# Fitting a helical minibinder to a metallo-hydrolase surface

How can helices cover a set of β-strands whose greasy side chains are bordered by charges and loop backbone? Nonpolar groups need partners of matching shape, while polar groups that give up water need hydrogen bonds in return. This problem was posed to a 90-residue minibinder by a site on the MBL fold metallo-hydrolase of Jeotgalibaca porci. All structures and binding effects here were model predictions, and experiments might show something different.

Target sequence: PFRISFLKTLHPVPCYALEIIEITTGKKLVFTADSGYLADFVSFSKDADVLLADTNFFQGQEGHKVHMTSYEVGNIAKEAKVQKLILTHLPPSGEWEKLLEEAKEAAGDVVVQLAEKDLQIII

Starting binder: SKESKLLDSLRDLRRSLVRFYEKVGKNDPKIKEEVFGFVRSLYKFLRAIRPFLSDKKEVDELIKEAEEFLREFAKKNGWSEEEIADLLNN

Predicted structure:
Amino acid sequence: PFRISFLKTLHPVPCYALEIIEITTGKKLVFTADSGYLADFVSFSKDADVLLADTNFFQGQEGHKVHMTSYEVGNIAKEAKVQKLILTHLPPSGEWEKLLEEAKEAAGDVVVQLAEKDLQIII
Amino acid sequence: SKESKLLDSLRDLRRSLVRFYEKVGKNDPKIKEEVFGFVRSLYKFLRAIRPFLSDKKEVDELIKEAEEFLREFAKKNGWSEEEIADLLNN
């Protein structure tokens, strides 16, 4: 069984991040959905095994009210002490290696990966 | 399987949200908008995790069910096909 909780995000239309906890193991996944930065993401994501985060912008556009930057999601992952950060909703322009490196710089020791077809979500 | 149990839980959640909408949300524009937001967020989550799942059949069924609700809701509220497509793809 699973416990599913929501956090209303910062977005022009109603949008909700998800916290999913497997009851028997305590393993935790957080999905930010569409959102600009919220400090509440740190407490919502605390000790998550996987943080799957909206990373639509490169460093430099912090404070955008629709989507987050690589730096913002990396910092959330570091402060929340998540095990793994997976970047999703990637910039359509490409340059995803740059995005990844920016997120890694902010995330410290947290493992950071792009959302790719051959990755597994291990909860 | 763990994946199947998670998908079943998400299906139950969506069904509860839709039931809530049908019983109370239709008459309140704010509740209507909030229920739509919840279902859209589940839709986006299902699409985000789809590449990581070993069997696509169950998740694709849930994606389709959520999409049908979202499209029906959008049409009833006067959205153009372009607006509906943007909503579902972004």

The binder's first helix lay against the target's Phe2, Ile4 and Phe6. Its second ran from the target's Pro14 and Tyr16, across Leu18 and Phe31, to Leu119 and Ile121. Each round edited the running best, initially the starting binder, and was compared with it.

## Round 1: Phe45Ile

Phe45Ile was predicted to impair binding severely and was discarded. The ring, on helix 2, had rested on the target's Leu18, Ile20, Leu29 and Phe31. Isoleucine kept only Leu18 and Phe31, and the binder's Lys44 and Ala48 lost hold of Phe31, although Ile49 gained it. Branching close to the backbone may have fitted poorly here.

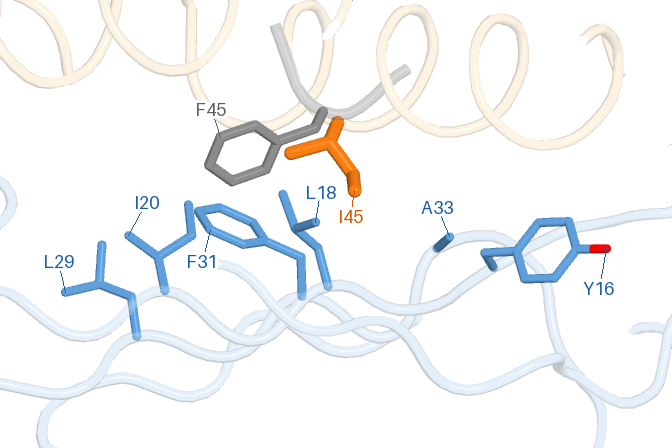
Phe45Ile near the target's Leu18, Ile20, Leu29 and Phe31, with the old side chain gray, the new one orange and target residues blue. Only one of the repeated predictions is pictured each time, with dashes for its possible hydrogen bonds; the text follows the consensus of the predictions, so the two can differ.

## Round 2: Lys2Leu

Lys2Leu was predicted to be harmless but no help, so lysine stayed. At the start of helix 1, it had formed a salt bridge with the target's Glu22 and a hydrogen bond to the Ile123 backbone. Leucine offered only nonpolar contact with those residues and Phe2, suggesting that the polar bonds were dispensable.

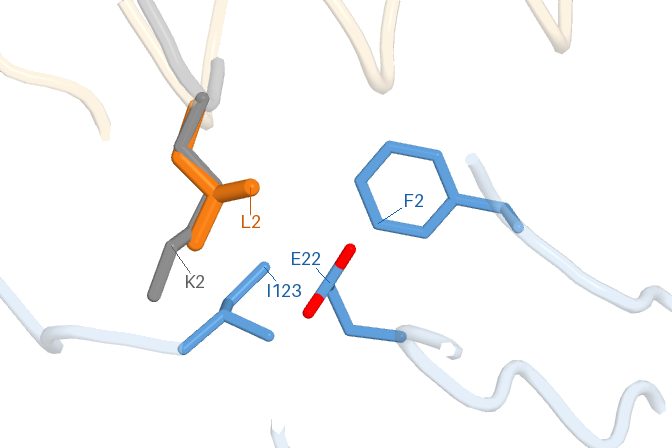
Lys2Leu beside the target's Phe2, Glu22 and Ile123.

## Round 3: Leu13Trp, Phe45Leu, Phe52Tyr

Together, Leu13Trp, Phe45Leu and Phe52Tyr were predicted to impair binding, and none was kept. On helix 1, tryptophan exchanged the target's Phe6 for Leu18. On helix 2, leucine gave up the target's Ile20 and Leu29, while tyrosine added a hydrogen bond to its Glu116 backbone. The harm could not be assigned to any one edit.

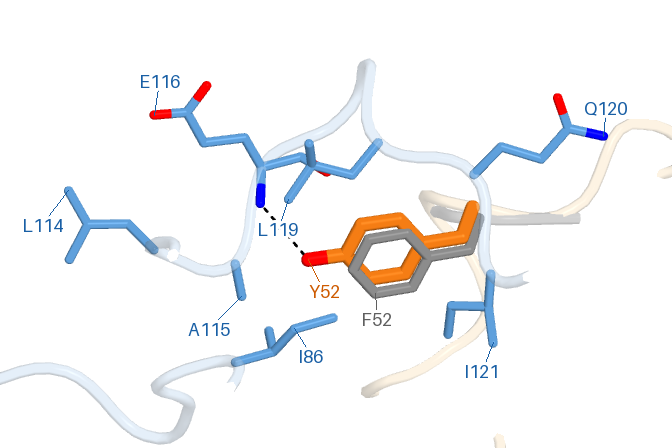
Phe52Tyr among the target's Ala115, Glu116, Leu119 and Ile121.

## Round 4: Lys2Val

Predicted binding was essentially unchanged by Lys2Val, which was not adopted. Short, uncharged valine lost the bonds to the target's Glu22 and Ile123 and merely grazed Phe2. Polar bonds at an exposed edge compete with water, which may explain why losing them cost so little.

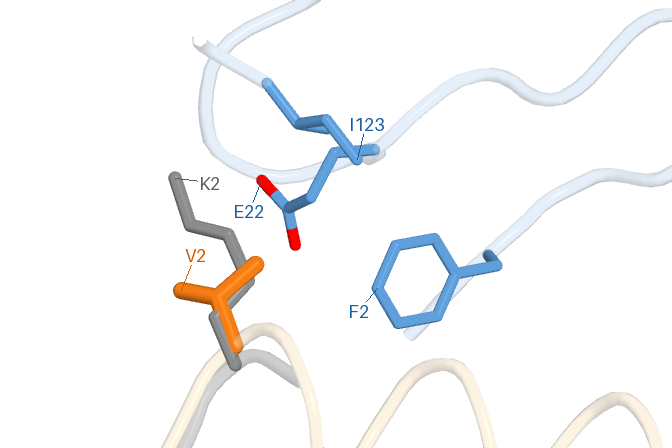
Lys2Val with the target's Phe2, Glu22 and Ile123.

## Round 5: Phe38Met

Phe38Met was predicted to improve binding and became the running best. On helix 2, methionine lay against the target's Phe6 and Tyr16, just as phenylalanine had. Elsewhere, the binder's Glu34 lost its bonds to the target's Lys8 and Tyr16, so the contacts did not explain the gain. A flexible thioether chain may have settled between the aromatic rings more easily.

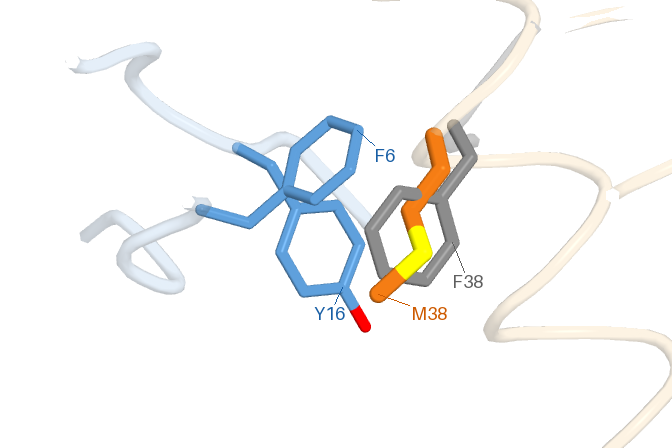
Phe38Met beside the target's Phe6 and Tyr16.

## Round 6: Leu13Asp, Glu34Asp, Gly37Asn

The combination of Leu13Asp, Glu34Asp and Gly37Asn was predicted to be neutral and was left behind. The aspartate on helix 1 kept contact with the target's Ile4 but not Phe6. On helix 2, the other aspartate hydrogen-bonded to the target's Tyr16, and asparagine leaned on Pro14 and Tyr16. These gains may have offset placing a charge beside nonpolar residues.

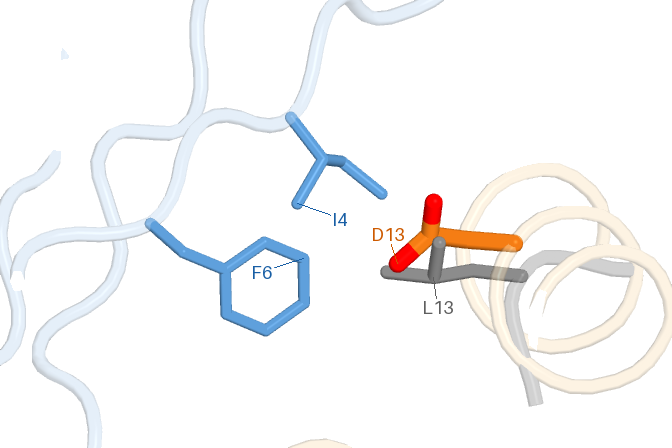
Leu13Asp near the target's Ile4 and Phe6.

## Round 7: Glu68Ser

Glu68Ser made no appreciable difference to predicted binding and was not retained. Neither side chain at this helix 3 position made lasting contact with the target, so removing the charge presumably mattered little.

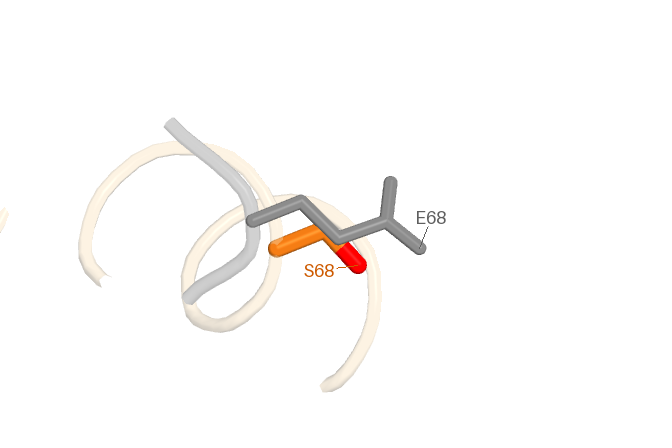
Glu68Ser, with no target residue close enough to be drawn.

## Round 8: Lys2Arg

Lys2Arg was predicted to be harmless, and the running best stood. Arginine reproduced lysine's salt bridge to the target's Glu22 and its hydrogen bond to the Ile123 backbone. One long cation apparently served as well as another.

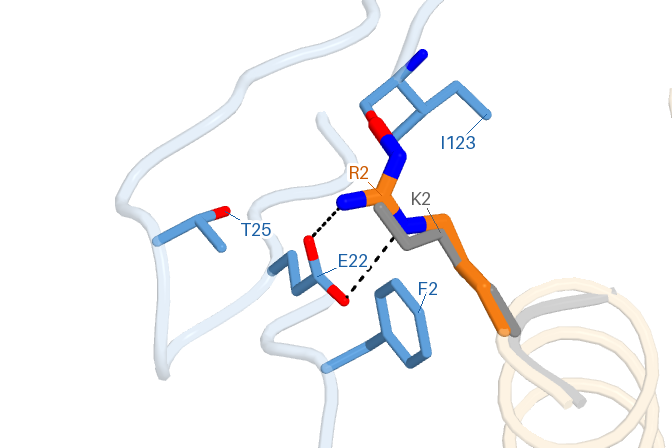
Lys2Arg near the target's Glu22 and Ile123.

## Round 9: Leu17His

Leu17His was predicted neither to help nor to harm, and was dropped. Leucine, on helix 1, had only brushed the target's Phe6, whereas histidine sat against it. Burying part of a polar ring may have cancelled the benefit of closer contact.

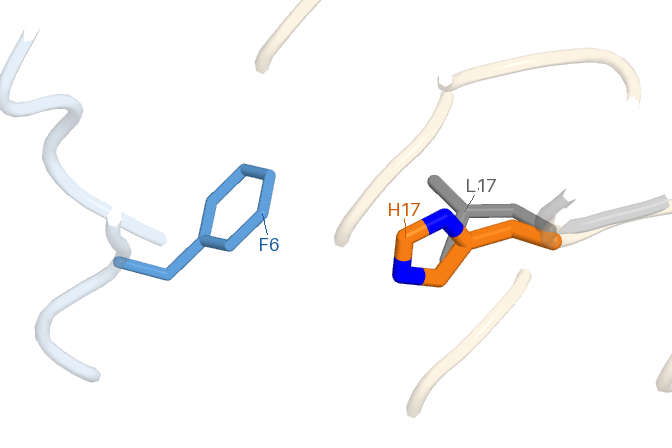
Leu17His next to the target's Phe6.

## Round 10: Lys2Pro, Glu34Arg, Phe52Ile

Lys2Pro, Glu34Arg and Phe52Ile were jointly predicted to be harmless, without displacing the running best. Proline gave up the bonds to the target's Glu22 and Ile123, and arginine lay along Tyr16. Isoleucine held the target's Leu119 and Ile121 but lost Ala115 and Gln120, suggesting that this end of helix 2 could manage without a ring.

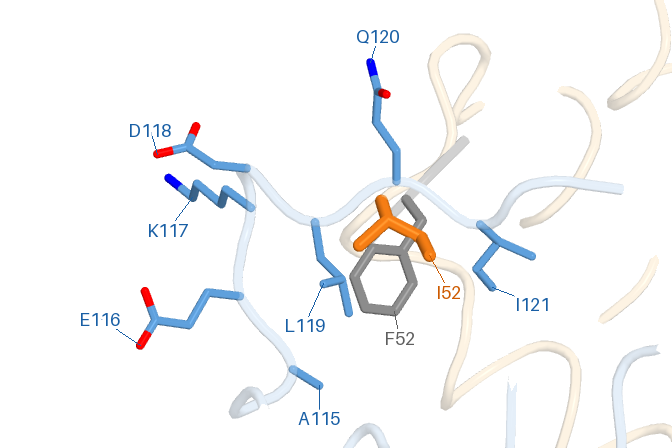
Phe52Ile near the target's Ala115, Leu119, Gln120 and Ile121.

## Round 11: Leu6Lys, Phe36Tyr, Ile49Met

Leu6Lys, Phe36Tyr and Ile49Met were predicted to be very harmful as a set and were rejected. Lysine, on helix 1, kept the target's Phe2 and added Ile123. On helix 2, position 36 still had no stable partner, while methionine reached the target's Leu29, Leu52 and Ile121. Charge beside nonpolar residues or crowding by methionine could have been responsible, but neither was tested alone.

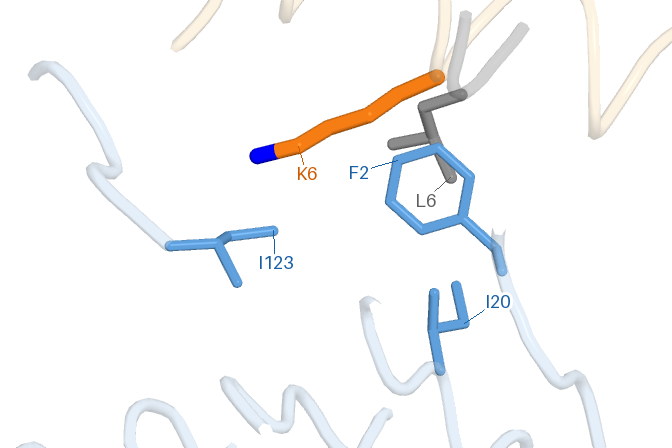
Leu6Lys among the target's Phe2, Ile20 and Ile123.

## Round 12: Phe45Leu

On its own, Phe45Leu was predicted to leave binding about the same, so phenylalanine remained. Leucine retained only the target's Phe31, losing Leu18, Ile20 and Leu29. Lost contacts alone therefore could not explain isoleucine's penalty in round 1. Leucine branches farther from the backbone and suits helices better, which may have mattered, although the two edits were made on slightly different binders.

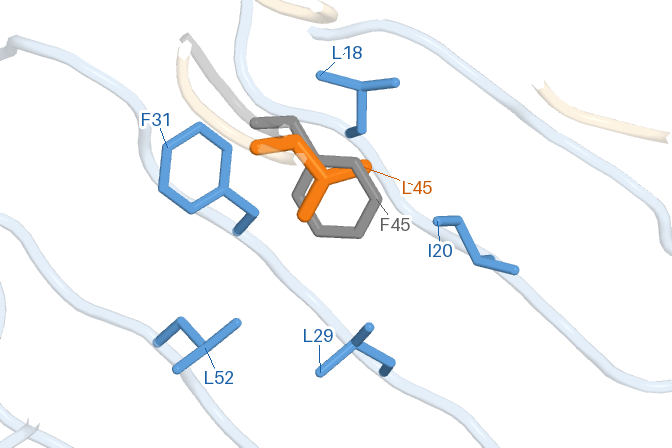
Phe45Leu facing the target's Leu18, Ile20, Leu29 and Phe31.

## Round 13: Leu13Ile, Phe45Arg, Ile49Val

Leu13Ile, Phe45Arg and Ile49Val were predicted to impair binding greatly and were abandoned. The variant could not be placed reliably on the target, so its contacts were unknown. Arginine would have brought charge into the target's nonpolar patch around Leu18 and Phe31, a plausible cause that could not be separated from the other edits.

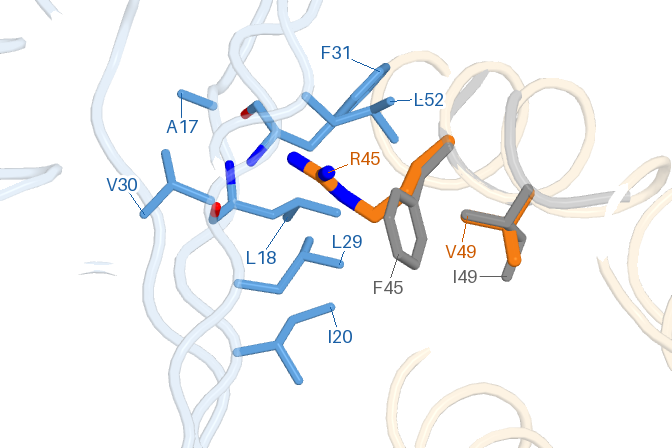
Phe45Arg and Ile49Val laid onto the earlier design's pose, near the target's Leu18, Leu29, Phe31 and Leu52.

## Round 14: Ser41Gly

Ser41Gly was predicted to be helpful and joined Met38 in the running best. Serine, in the middle of helix 2, had hydrogen-bonded to the target's Tyr16 backbone, whereas glycine only skimmed that region. However, the binder's Phe36 now met the target's Val13 and Pro14, its Glu33 formed a salt bridge with Lys8, and its Gly37 made a backbone hydrogen bond with Tyr16. Removing the side chain probably let the helix settle closer.

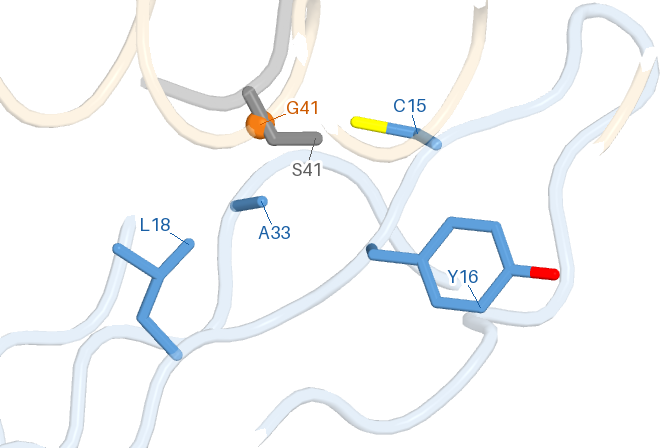
Ser41Gly near the target's Cys15, Tyr16 and Leu18.

## Round 15: Leu10Lys, Gly37Leu, Leu53Val

A large loss of binding was predicted for Leu10Lys, Gly37Leu and Leu53Val, which went no further. Lysine, on helix 1, lost the target's Ile4. Leucine at 37 replaced the backbone hydrogen bond to the target's Tyr16 with side-chain contact, and loop position 53 stayed clear of the target. The binder also shifted. Lost nonpolar contact or added bulk could have contributed, though asparagine at 37 had been tolerated in round 6.

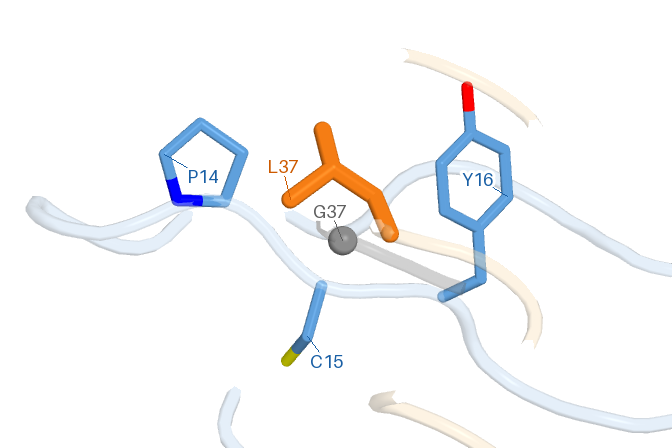
Gly37Leu beside the target's Pro14, Cys15 and Tyr16.

## Round 16: Leu6Lys, Leu13Ala, Phe36Tyr

Leu6Lys, Leu13Ala and Phe36Tyr were predicted to impair binding sharply and were not carried forward. Lysine hydrogen-bonded to the target's backbone at Ile122 and Ile123, but alanine largely withdrew from Ile4 and Phe6, and tyrosine lost Val13. Leu6Lys and Phe36Tyr had also appeared together in round 11, casting suspicion on the pair without distinguishing between them.

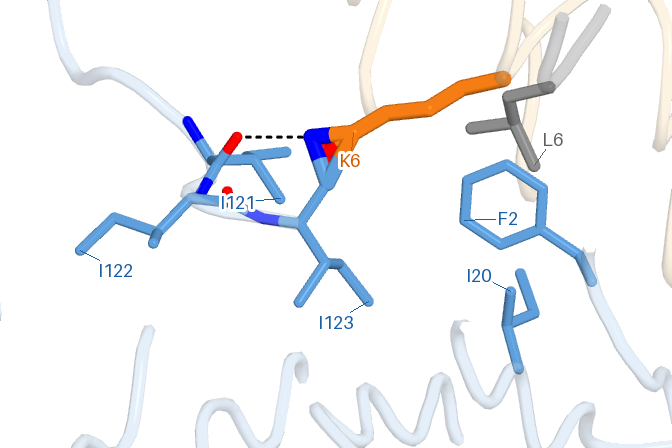
Leu6Lys near the target's Phe2, Ile122 and Ile123.

## Round 17: Glu34Met, Arg40Leu, Leu42Ile

Glu34Met, Arg40Leu and Leu42Ile, all on helix 2, were predicted to improve binding and entered the running best. Methionine, like glutamate, hardly met the target's Tyr16. Leucine kept the target's Cys15 but gave up arginine's salt bridge to Asp34 and hydrogen bonds to the Val13 and Pro14 backbones. Isoleucine gained the target's Phe6. Better nonpolar fit and less charge to strip of water may have helped, but the credit belonged to the group.

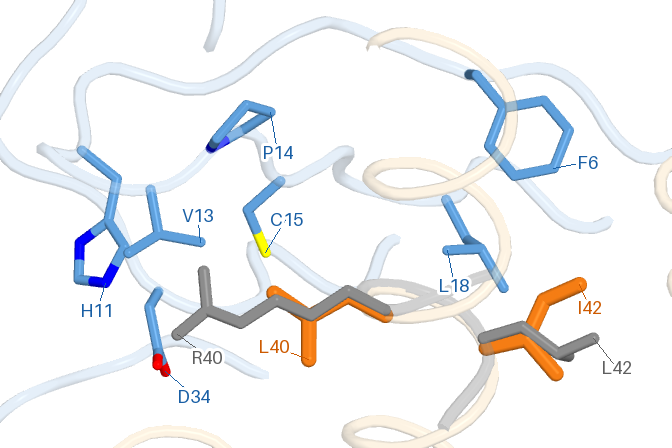
Arg40Leu and Leu42Ile near the target's Phe6, Val13, Pro14, Cys15 and Asp34.

## Round 18: Lys5Arg, Leu6Ile, Phe52Val

Lys5Arg, Leu6Ile and Phe52Val were predicted to be harmless overall and were not kept. Arginine, on helix 1, scarcely reached the target, and isoleucine held the target's Phe2 but lost Ile20. Valine retained only the target's Leu119. Smaller coverage at these edges was apparently tolerable while the side chains stayed nonpolar.

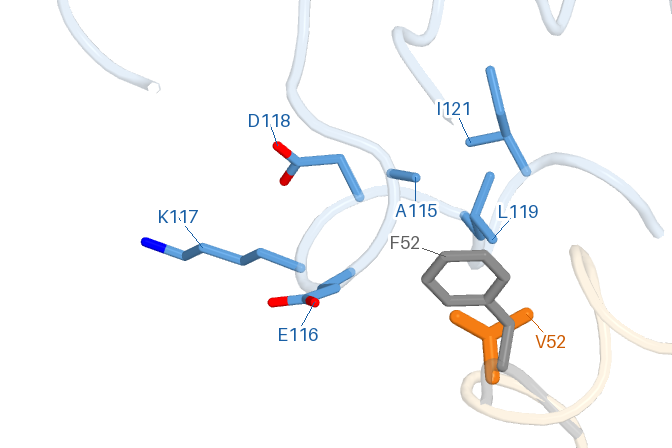
Phe52Val near the target's Ala115, Leu119 and Ile121.

## What the target asked of a binder

The best design came from round 17 and carried Glu34Met, Phe38Met, Arg40Leu, Ser41Gly and Leu42Ile. It was predicted to bind far better than the start, with a confidently modelled interface.

Final binder: SKESKLLDSLRDLRRSLVRFYEKVGKNDPKIKEMVFGMVLGIYKFLRAIRPFLSDKKEVDELIKEAEEFLREFAKKNGWSEEEIADLLNN

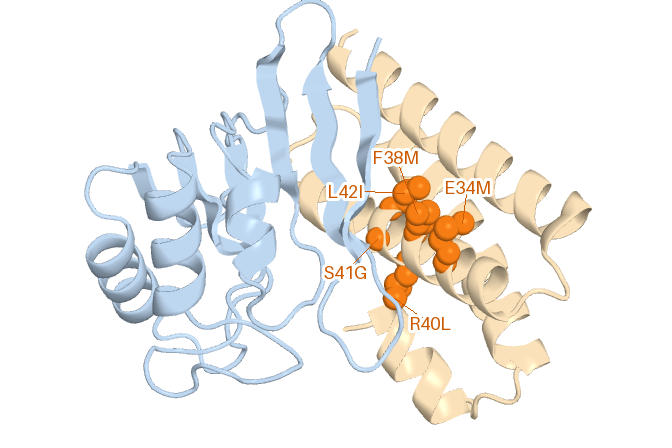
The whole final complex, with the target pale blue, the binder pale orange and side chains that differ from the start as orange spheres.

The predictions favored a largely nonpolar helix 2 lying close against the target. They preferred methionine at binder position 38, against the target's Phe6 and Tyr16, and glycine at 41, near the Gly37 backbone bond to Tyr16. Met34, Leu40 and Ile42 were favored as a group. Position 45, over the target's patch around Phe31, accepted phenylalanine or leucine. On helix 1, leucines 6, 10 and 13 covered the target's Phe2, Ile4, Phe6 and Ile20.

The edges were more forgiving. Binder position 2 needed no charge, and 52 accepted smaller nonpolar residues in the combinations tried. The predictions argued against isoleucine at 45 and, less certainly because other edits came along, against arginine there, lysine at 6 or 10, tyrosine at 36 and leucine at 37. Overall, they favored close fit over additional side-chain hydrogen bonds and salt bridges.